The target is a DUF4878 domain-containing protein from an unclassified Gemmatimonadota bacterium.

Its sequence, possibly one domain of a larger protein: MKRRLVLLVLLAALTACGGNRGPQTPVPQSMNESLTQFMAAVKANDLKRMGELWGTEHGPAAGSMDSDVLRRRITVIQKYLEHSGYRVIEGPLLVPGHDDLRTFRVELQRNSCNQVLPIDVVRTRSGGWLVYDVHLESAGNPVGPCQPSGTGTRP

The binder is a 124-residue nanobody that starts as: QVQLVESGGGLVQAGGSLRLSCAASGFVFELYAYGWYRQAPGKQRELVAAINADGSTKYGDSVKGRFTISRGNAKNTVYLQMNSLSVEDTAVYYCARARSMLYNDVDDIDFAYWGQGTQVTVSS

Folding the sequences together gives this model.
């Protein structure tokens, strides 16, 4: 009797292991693909895809973060990073003290003003790359006056 | 640029209280985790308290029960209420912000941005 109960619990756990959501793409395998796919998702307002491309060395935020928390954070990120296009002006750069991080300097092209911000990507433990830190403090206020980010910014 | 400016330090008698403030620059203050660290002369910097975006907190063992971290999202400010101070609490206190919005566990926060510090001196 005890062995049958354990088997039923294990079978129920196995049948509940559907972590797959619609079509899923693998974690990007290069730094450039990580950035390119993330920025494409931003431009498309694809919040679900953004959550699959944003993460830590442990994997995508979509795989671990509560879905409501994730949606709220990704919504803010998407708003601050909205653009008509973008350009990588420098990178990937080493991040001192963080062998698993690289930084791109990215120019956001938005109507009447452009903003330059760092975007960090992280190597995952499985060997892929995800967007990590998007440095929203450098992206400019989406509801404020149209000005370059930061007074200390140099072209 | 992330800027963190601490205030509220000073000289206080043992058994007294101080409240430190950390004014954080930048947008979306409410989505980041923050922390307080301290460094006494000749010692390594140590965690005092951390607060995540959801309000969850962590404390260093030596301050648990005496110190309270909080956040005022409307004012972009992090606070440290320090009660029952002793001479062992004498240190420079630093405010810190997490590198990313990605952390849900206060035990795993990567703090990457630091203020200049404020001196707290507890006299016997």
């Amino acid at each position: 009797m005890k062995r049958r109960l354990v088997l039923l619990v294990l079978l129920a756990a196995l049948t509940a292991c559907g972590g797959n959501r619609g079509p899923q793409t693998p974690v990007p395998q290069s730094m450039n693909e990580s950035l390119t796919q993330f920025m494409a998702a931003v431009k498309a307002n694809d919040l679900k895809r953004m959550g699959e491309l944003w993460g830590t060395e442990h994997g995508p935020a979509a795989g671990s973060m509560d879905s409501d928390v994730l949606r709220r954070r990704i919504t803010v990120i998407q708003k601050y990073l909205e653009h008509s296009g973008y350009r990588v002006i420098e990178g990937p750069l080493l991040v001192p003290g963080h062998d698993d991080l690289r930084t791109f300097r990215v120019e956001l092209q938005r109507n009447s003003c452009n903003q330059v911000l760092p975007i960090d990507v992280v190597r995952t433990r499985s060997g892929g790359w995800l967007v990590y830190d998007v440095h929203l403090e450098s992206a400019g206020n989406p509801v404020g006056p149209c000005q370059p980010s930061g007074t200390g910014t140099r072209p | 640029q992330v800027q963190l400016v601490e205030s509220g330090g000073g000289l206080v008698q043992a058994g007294g209280s101080l409240r430190l403030s950390c004014a954080a620059s930048g947008f979306v203050f409410e989505l980041y985790a923050y922390g307080w660290y301290r460094q006494a002369p000749g010692k390594q910097r140590e965690l005092v308290a951390a607060i995540n975006a959801d309000g969850s907190t962590k404390y260093g063992d030596s301050v648990k029960g005496r110190f309270t971290i909080s956040r005022g999202n409307a004012k972009n400010t992090v606070y440290l209420q320090m009660n029952s101070l002793s001479v062992e609490d004498t240190a420079v206190y630093y405010c810190a912000r997490a590198r990313s919005m990605l952390y849900n566990d206060v035990d795993d926060i990567d703090f990457a941005y630091w203020g200049q510090g404020t001196q707290v001196t507890v006299s016997s």

Numbering is sequential along each chain, not by an antibody scheme. The site on the target spans helices (R73, V76, I77, Y80, L136, E137), a strand (Y132, D133) and loops (W54 to H58, M65). All structures and outcomes here are computed, and only experiments could confirm them. Mutations are always in the binder, each variant being built on and compared with the running best.

Y103, in the CDR3 loop, hydrogen-bonds to target Y132. What does Y103G do?

Prediction: It scores level with the start, which stays the running best. Glycine only grazes target R73, so the bond appears dispensable in this setting.

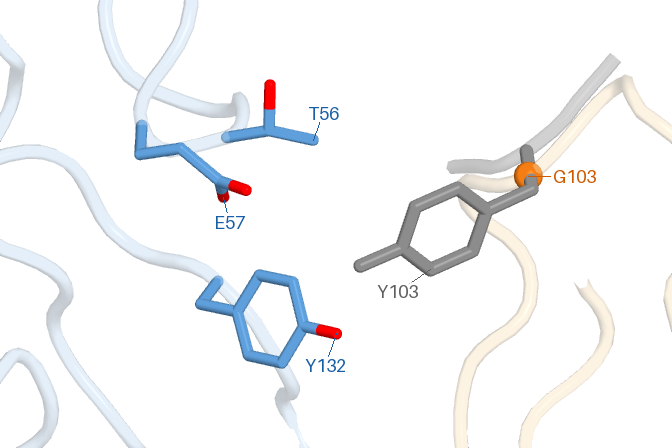
Y103G near target T56, E57 and Y132, with the old side chain gray, the new residue orange and target residues blue. Here and below, any dashes link polar atoms that lie close in one sampled model; a bond that most other predictions lack is treated as absent in the text.

L31 in CDR1 rests against target V76. How does L31F fare?

Prediction: It scores above the start and becomes the running best. The ring reaches target R73 as well as V76. That broader coverage probably outweighs the packing lost by binder F27 and V28 against target G140 and L136, respectively.

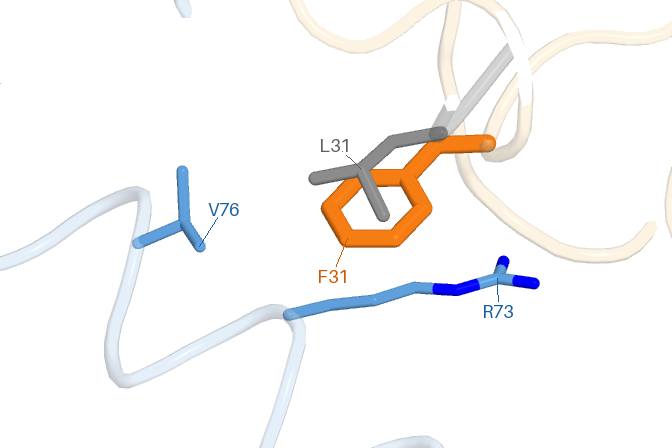
L31F beside target R73 and V76.

S100 in CDR3 lies against target Y132 and hydrogen-bonds to its backbone. What follows from S100V?

Prediction: The variant scores far below the running best. Valine contacts target Y132 and D133 but has no hydroxyl, likely leaving a backbone group without its partner.

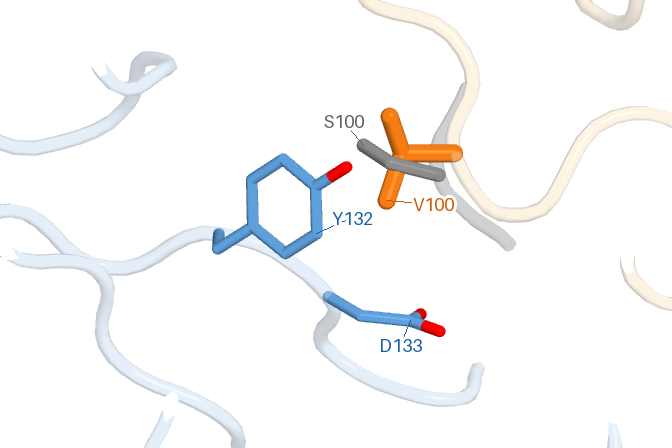
S100V beside target Y132 and D133.

F31 covers target R73 and V76. What about F31V?

Prediction: This lands far below the running best. Valine keeps only target V76, supporting the idea that reach matters here.

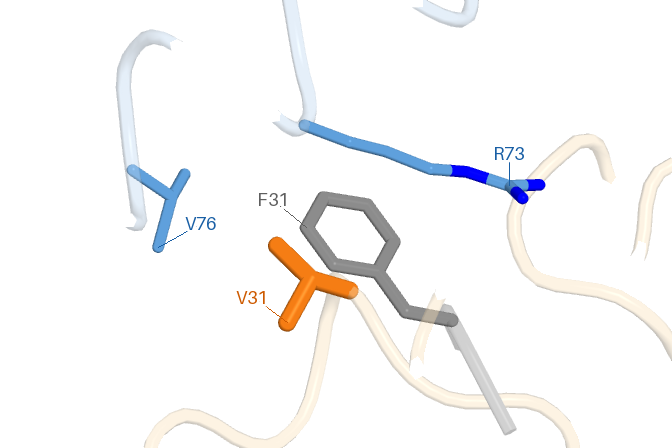
F31V with target R73 and V76.

Y113 in CDR3 brushes target D133, H135 and E137. What is the effect of Y113N?

Prediction: It scores below the running best. Asparagine makes no lasting contact, suggesting that even the ring's light touches contribute.

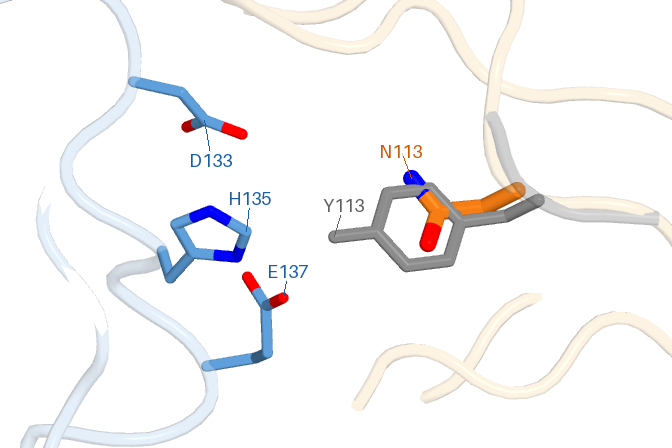
Y113N near target D133, H135 and E137.

V28 in CDR1 skims target V76 and L136, while L102 in CDR3 sits against target W54, G55, T56 and Y132. How does V28L/L102F compare?

Prediction: The pair scores above the running best, and both mutations carry forward. The longer L28 settles against target V76 and L136, and F102 trades target Y132 for A61 and M65. Binder M101 also gains packing with target R73, and binder D110 a hydrogen bond to target Y132. Fuller nonpolar packing may explain the gain, but neither mutation can be credited alone.

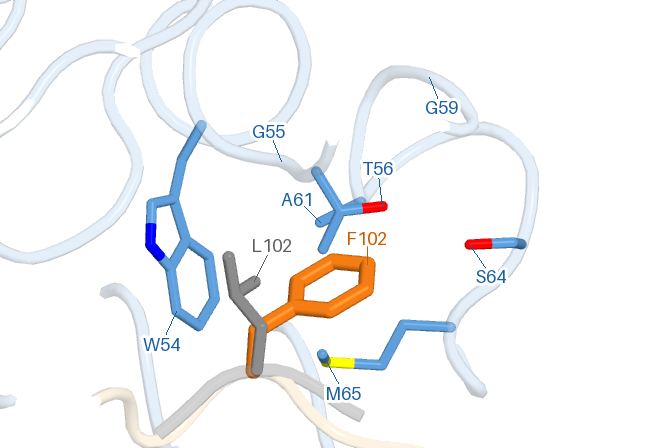
L102F among target W54, G55, T56, A61 and M65.

Y103 bonds to target Y132, and its neighbor N104 leans on target M65. Where does Y103G/N104D land?

Prediction: Below the running best. The hydrogen bond disappears, G103 hardly reaches target R73, and D104 holds no steady contact. Either loss could be responsible.

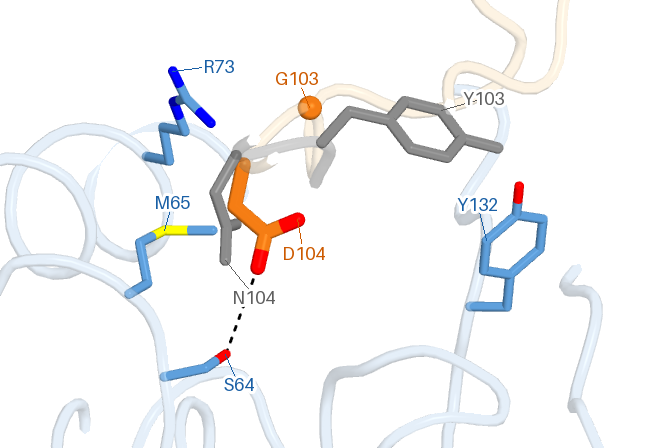
Y103G/N104D with target S64, M65, R73 and Y132.

What does Y103G alone do now, with Y103 still bonded to target Y132?

Prediction: It scores below the running best. Glycine makes no stable contact. Given the earlier tie, the tyrosine's value seems to depend on the surrounding binder residues.

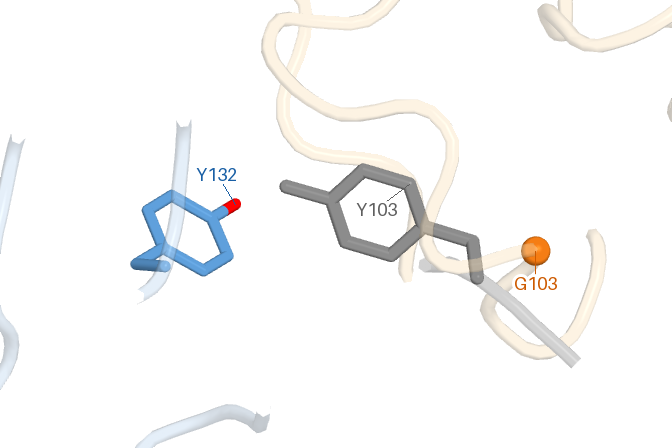
Y103G beside target Y132.

A53 in CDR2 grazes target R73. D108 in CDR3 hydrogen-bonds to target H58 but sits near the like charge of target E57. What comes of A53D/D108Y?

Prediction: The variant falls far below the running best. D53 forms a salt bridge with target R73, but Y108 finds no steady partner and binder F27 loses target L136 and E137. These losses may outweigh the bridge, though the two mutations' effects cannot be separated.

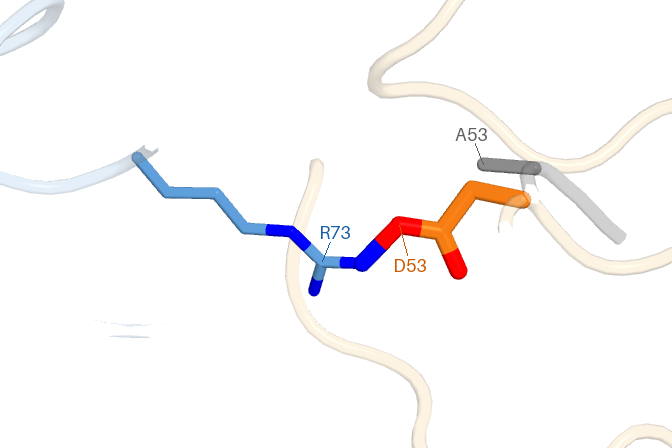
A53D beside target R73.

F31 contacts target R73 and V76, while R97 in CDR3 just reaches target E137. How does F31Y/R97S do?

Prediction: It scores far below the running best. Y31 retains only target V76, and S97 has no lasting contact. The added ring hydroxyl, the lost positive charge or both could be the cause.

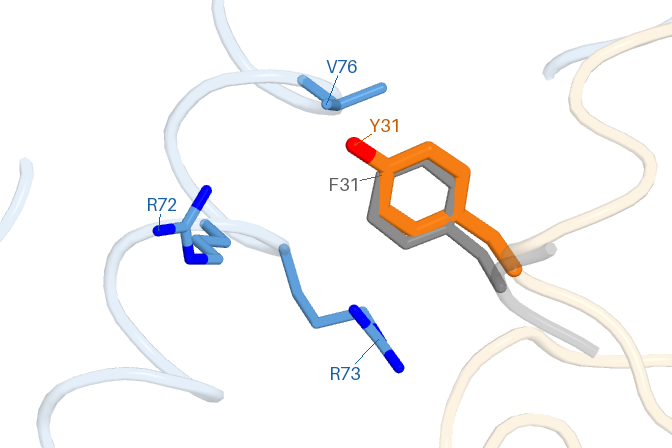
F31Y with target R72, R73 and V76.

In CDR3, R99 lies against target Y132 and D133. M101 nestles among target W54, R73, I77 and L136, its backbone hydrogen-bonding to that arginine. What happens with R99Y/M101D?

Prediction: The pair comes in far below the running best. No reliable binding arrangement emerges, so new contacts cannot be read.

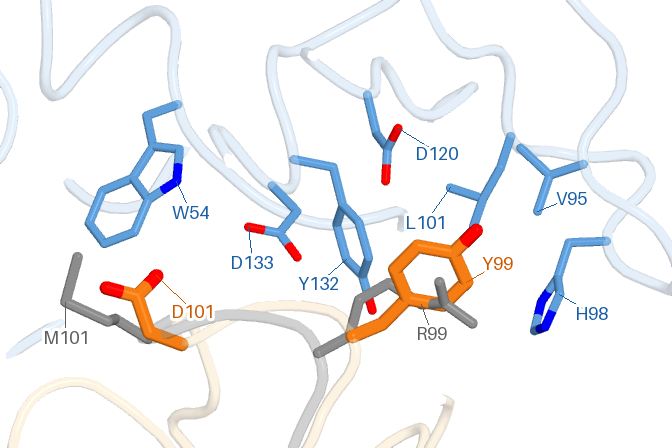
R99Y/M101D with target W54, H98, L101, Y132 and D133.

And M101D alone, replacing the methionine among target W54, R73, I77 and L136?

Prediction: This too scores far below the running best, with the binder's placement uncertain. Burying a charge in a largely hydrophobic pocket is probably costly.

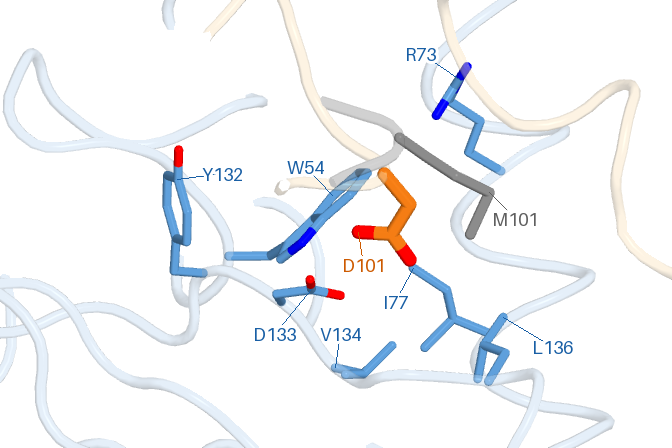
M101D amid target W54, R73, I77 and L136.

R97 makes only light contact with target E137. What does R97N bring?

Prediction: A score far below the running best. N97 has no steady partner, and binder R99 loses target D133. Arginine may supply charge attraction or loop support beyond what its light contact suggests.

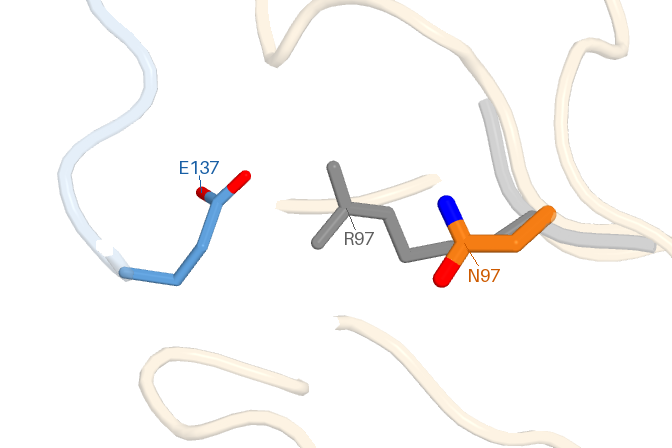
R97N near target E137.

F27 in CDR1 presses against target Y80, L136 and E137. How does F27Y compare?

Prediction: It scores below the running best. Tyrosine keeps only target Y80, perhaps because accommodating its hydroxyl moves the ring.

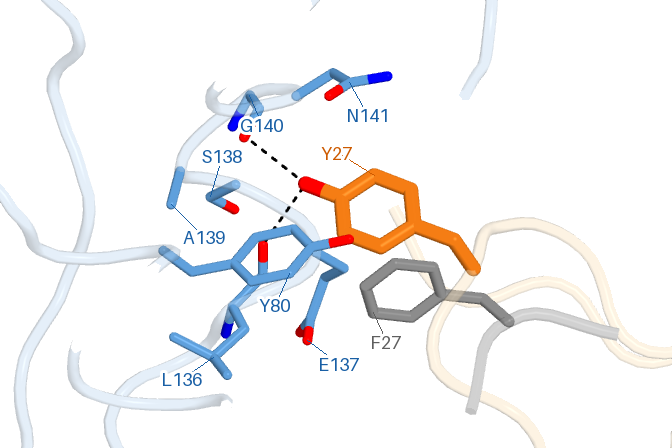
F27Y with target Y80, L136 and E137.

R99 runs alongside target Y132 and D133. What is the result of R99K?

Prediction: The variant ends up far below the running best, and its position on the target is unresolved. Lysine keeps the charge, so arginine's longer reach or flat guanidinium group is probably what counts.

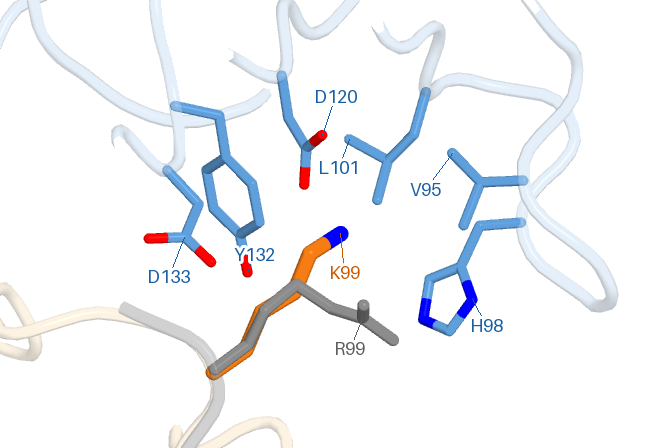
R99K, overlaid on the earlier design's pose, near target H98, D120, Y132 and D133.

S100 hydrogen-bonds to the backbone of target Y132. What about S100G?

Prediction: It scores below the running best. Glycine only brushes target Y132 and D133, and the binder shifts. Some contacts appear, such as binder F31 with target I77, while others vanish, including binder M101's backbone bond to target R73. As with valine, the missing hydroxyl is a likely cause.

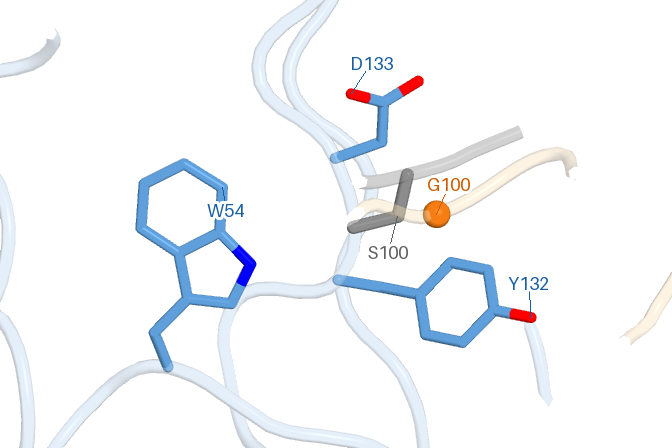
S100G with target W54, Y132 and D133.

F102 touches target W54, G55, T56, A61 and M65. Where does F102V land?

Prediction: Above the running best, which it replaces. Valine keeps the first three contacts and swaps target A61 and M65 for Y132. Binder Y103 gains packing with target Y132 and a backbone hydrogen bond to target R73, although binder R99 loses target D133 and binder D110 its bond to target Y132. The smaller side chain may let the loop seat better.

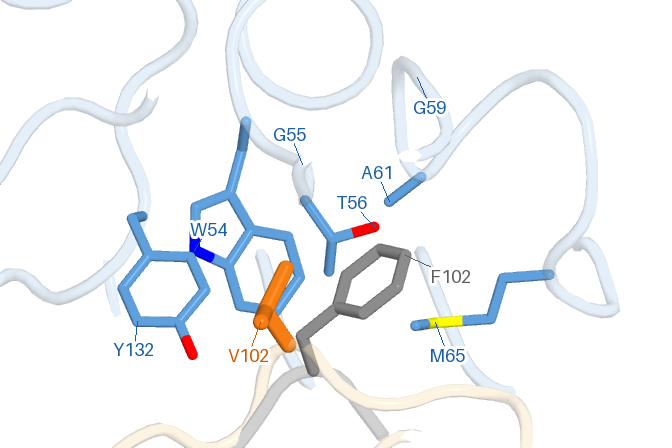
F102V among target W54, G55, T56, A61, M65 and Y132.

N104 hydrogen-bonds to the backbone of target S64 and rests on target M65. What does N104M do?

Prediction: It scores about even with the running best and is not kept. Methionine holds target M65 without the backbone bond, while binder Y113 gains a hydrogen bond to target E137, possibly offsetting the loss.

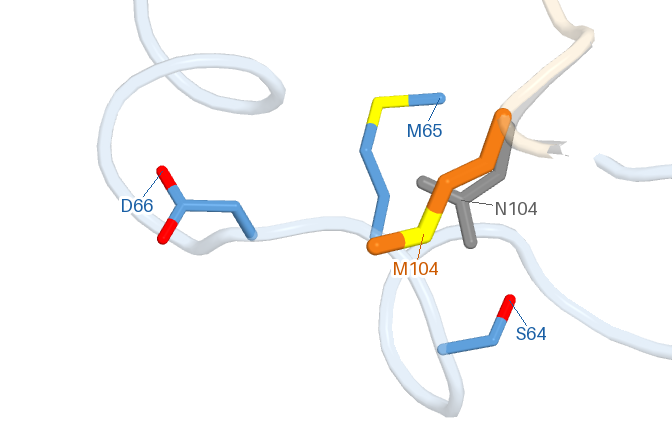
N104M beside target S64, M65 and D66.

The overall best design is V28L/L31F/L102V relative to the start. It scores far above that design, with a confidently predicted interface.

Its sequence: QVQLVESGGGLVQAGGSLRLSCAASGFLFEFYAYGWYRQAPGKQRELVAAINADGSTKYGDSVKGRFTISRGNAKNTVYLQMNSLSVEDTAVYYCARARSMVYNDVDDIDFAYWGQGTQVTVSS

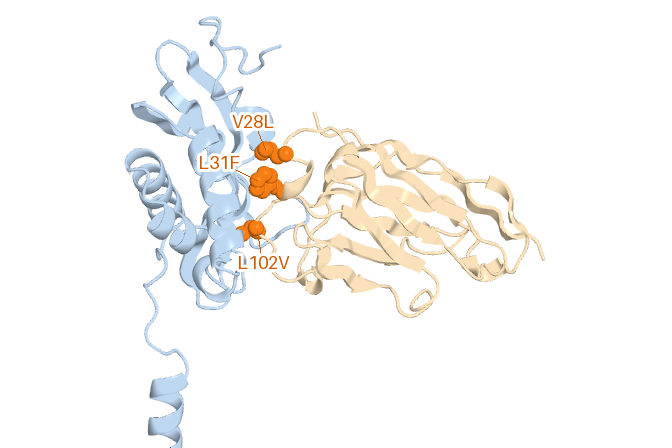
The final complex, with the target pale blue, the binder pale orange and side chains that differ from the start as orange spheres.

Against this target, the predictions favor a hydrophobic CDR1 laid across the helices: F27 against target Y80, L136 and E137, and F31 against target R72, R73 and V76. Binder L28 fills in beside target V76 and L136, though its own contribution is not isolated.

In CDR3, they favor R97 for a salt bridge to target E137, R99 against target H98 and Y132, and the S100 hydroxyl on the target's strand backbone. They also favor nonpolar M101 against target W54 and I77, compact valine over phenylalanine at binder position 102, and tyrosines at 103 and 113. Position 104 accepts asparagine or methionine.

In the binder, the predictions advise against a negative charge at 101, losing the hydroxyl at 100 or adding one at 27, shrinking 31, and replacing R97 or R99, where for R99 even lysine falls short.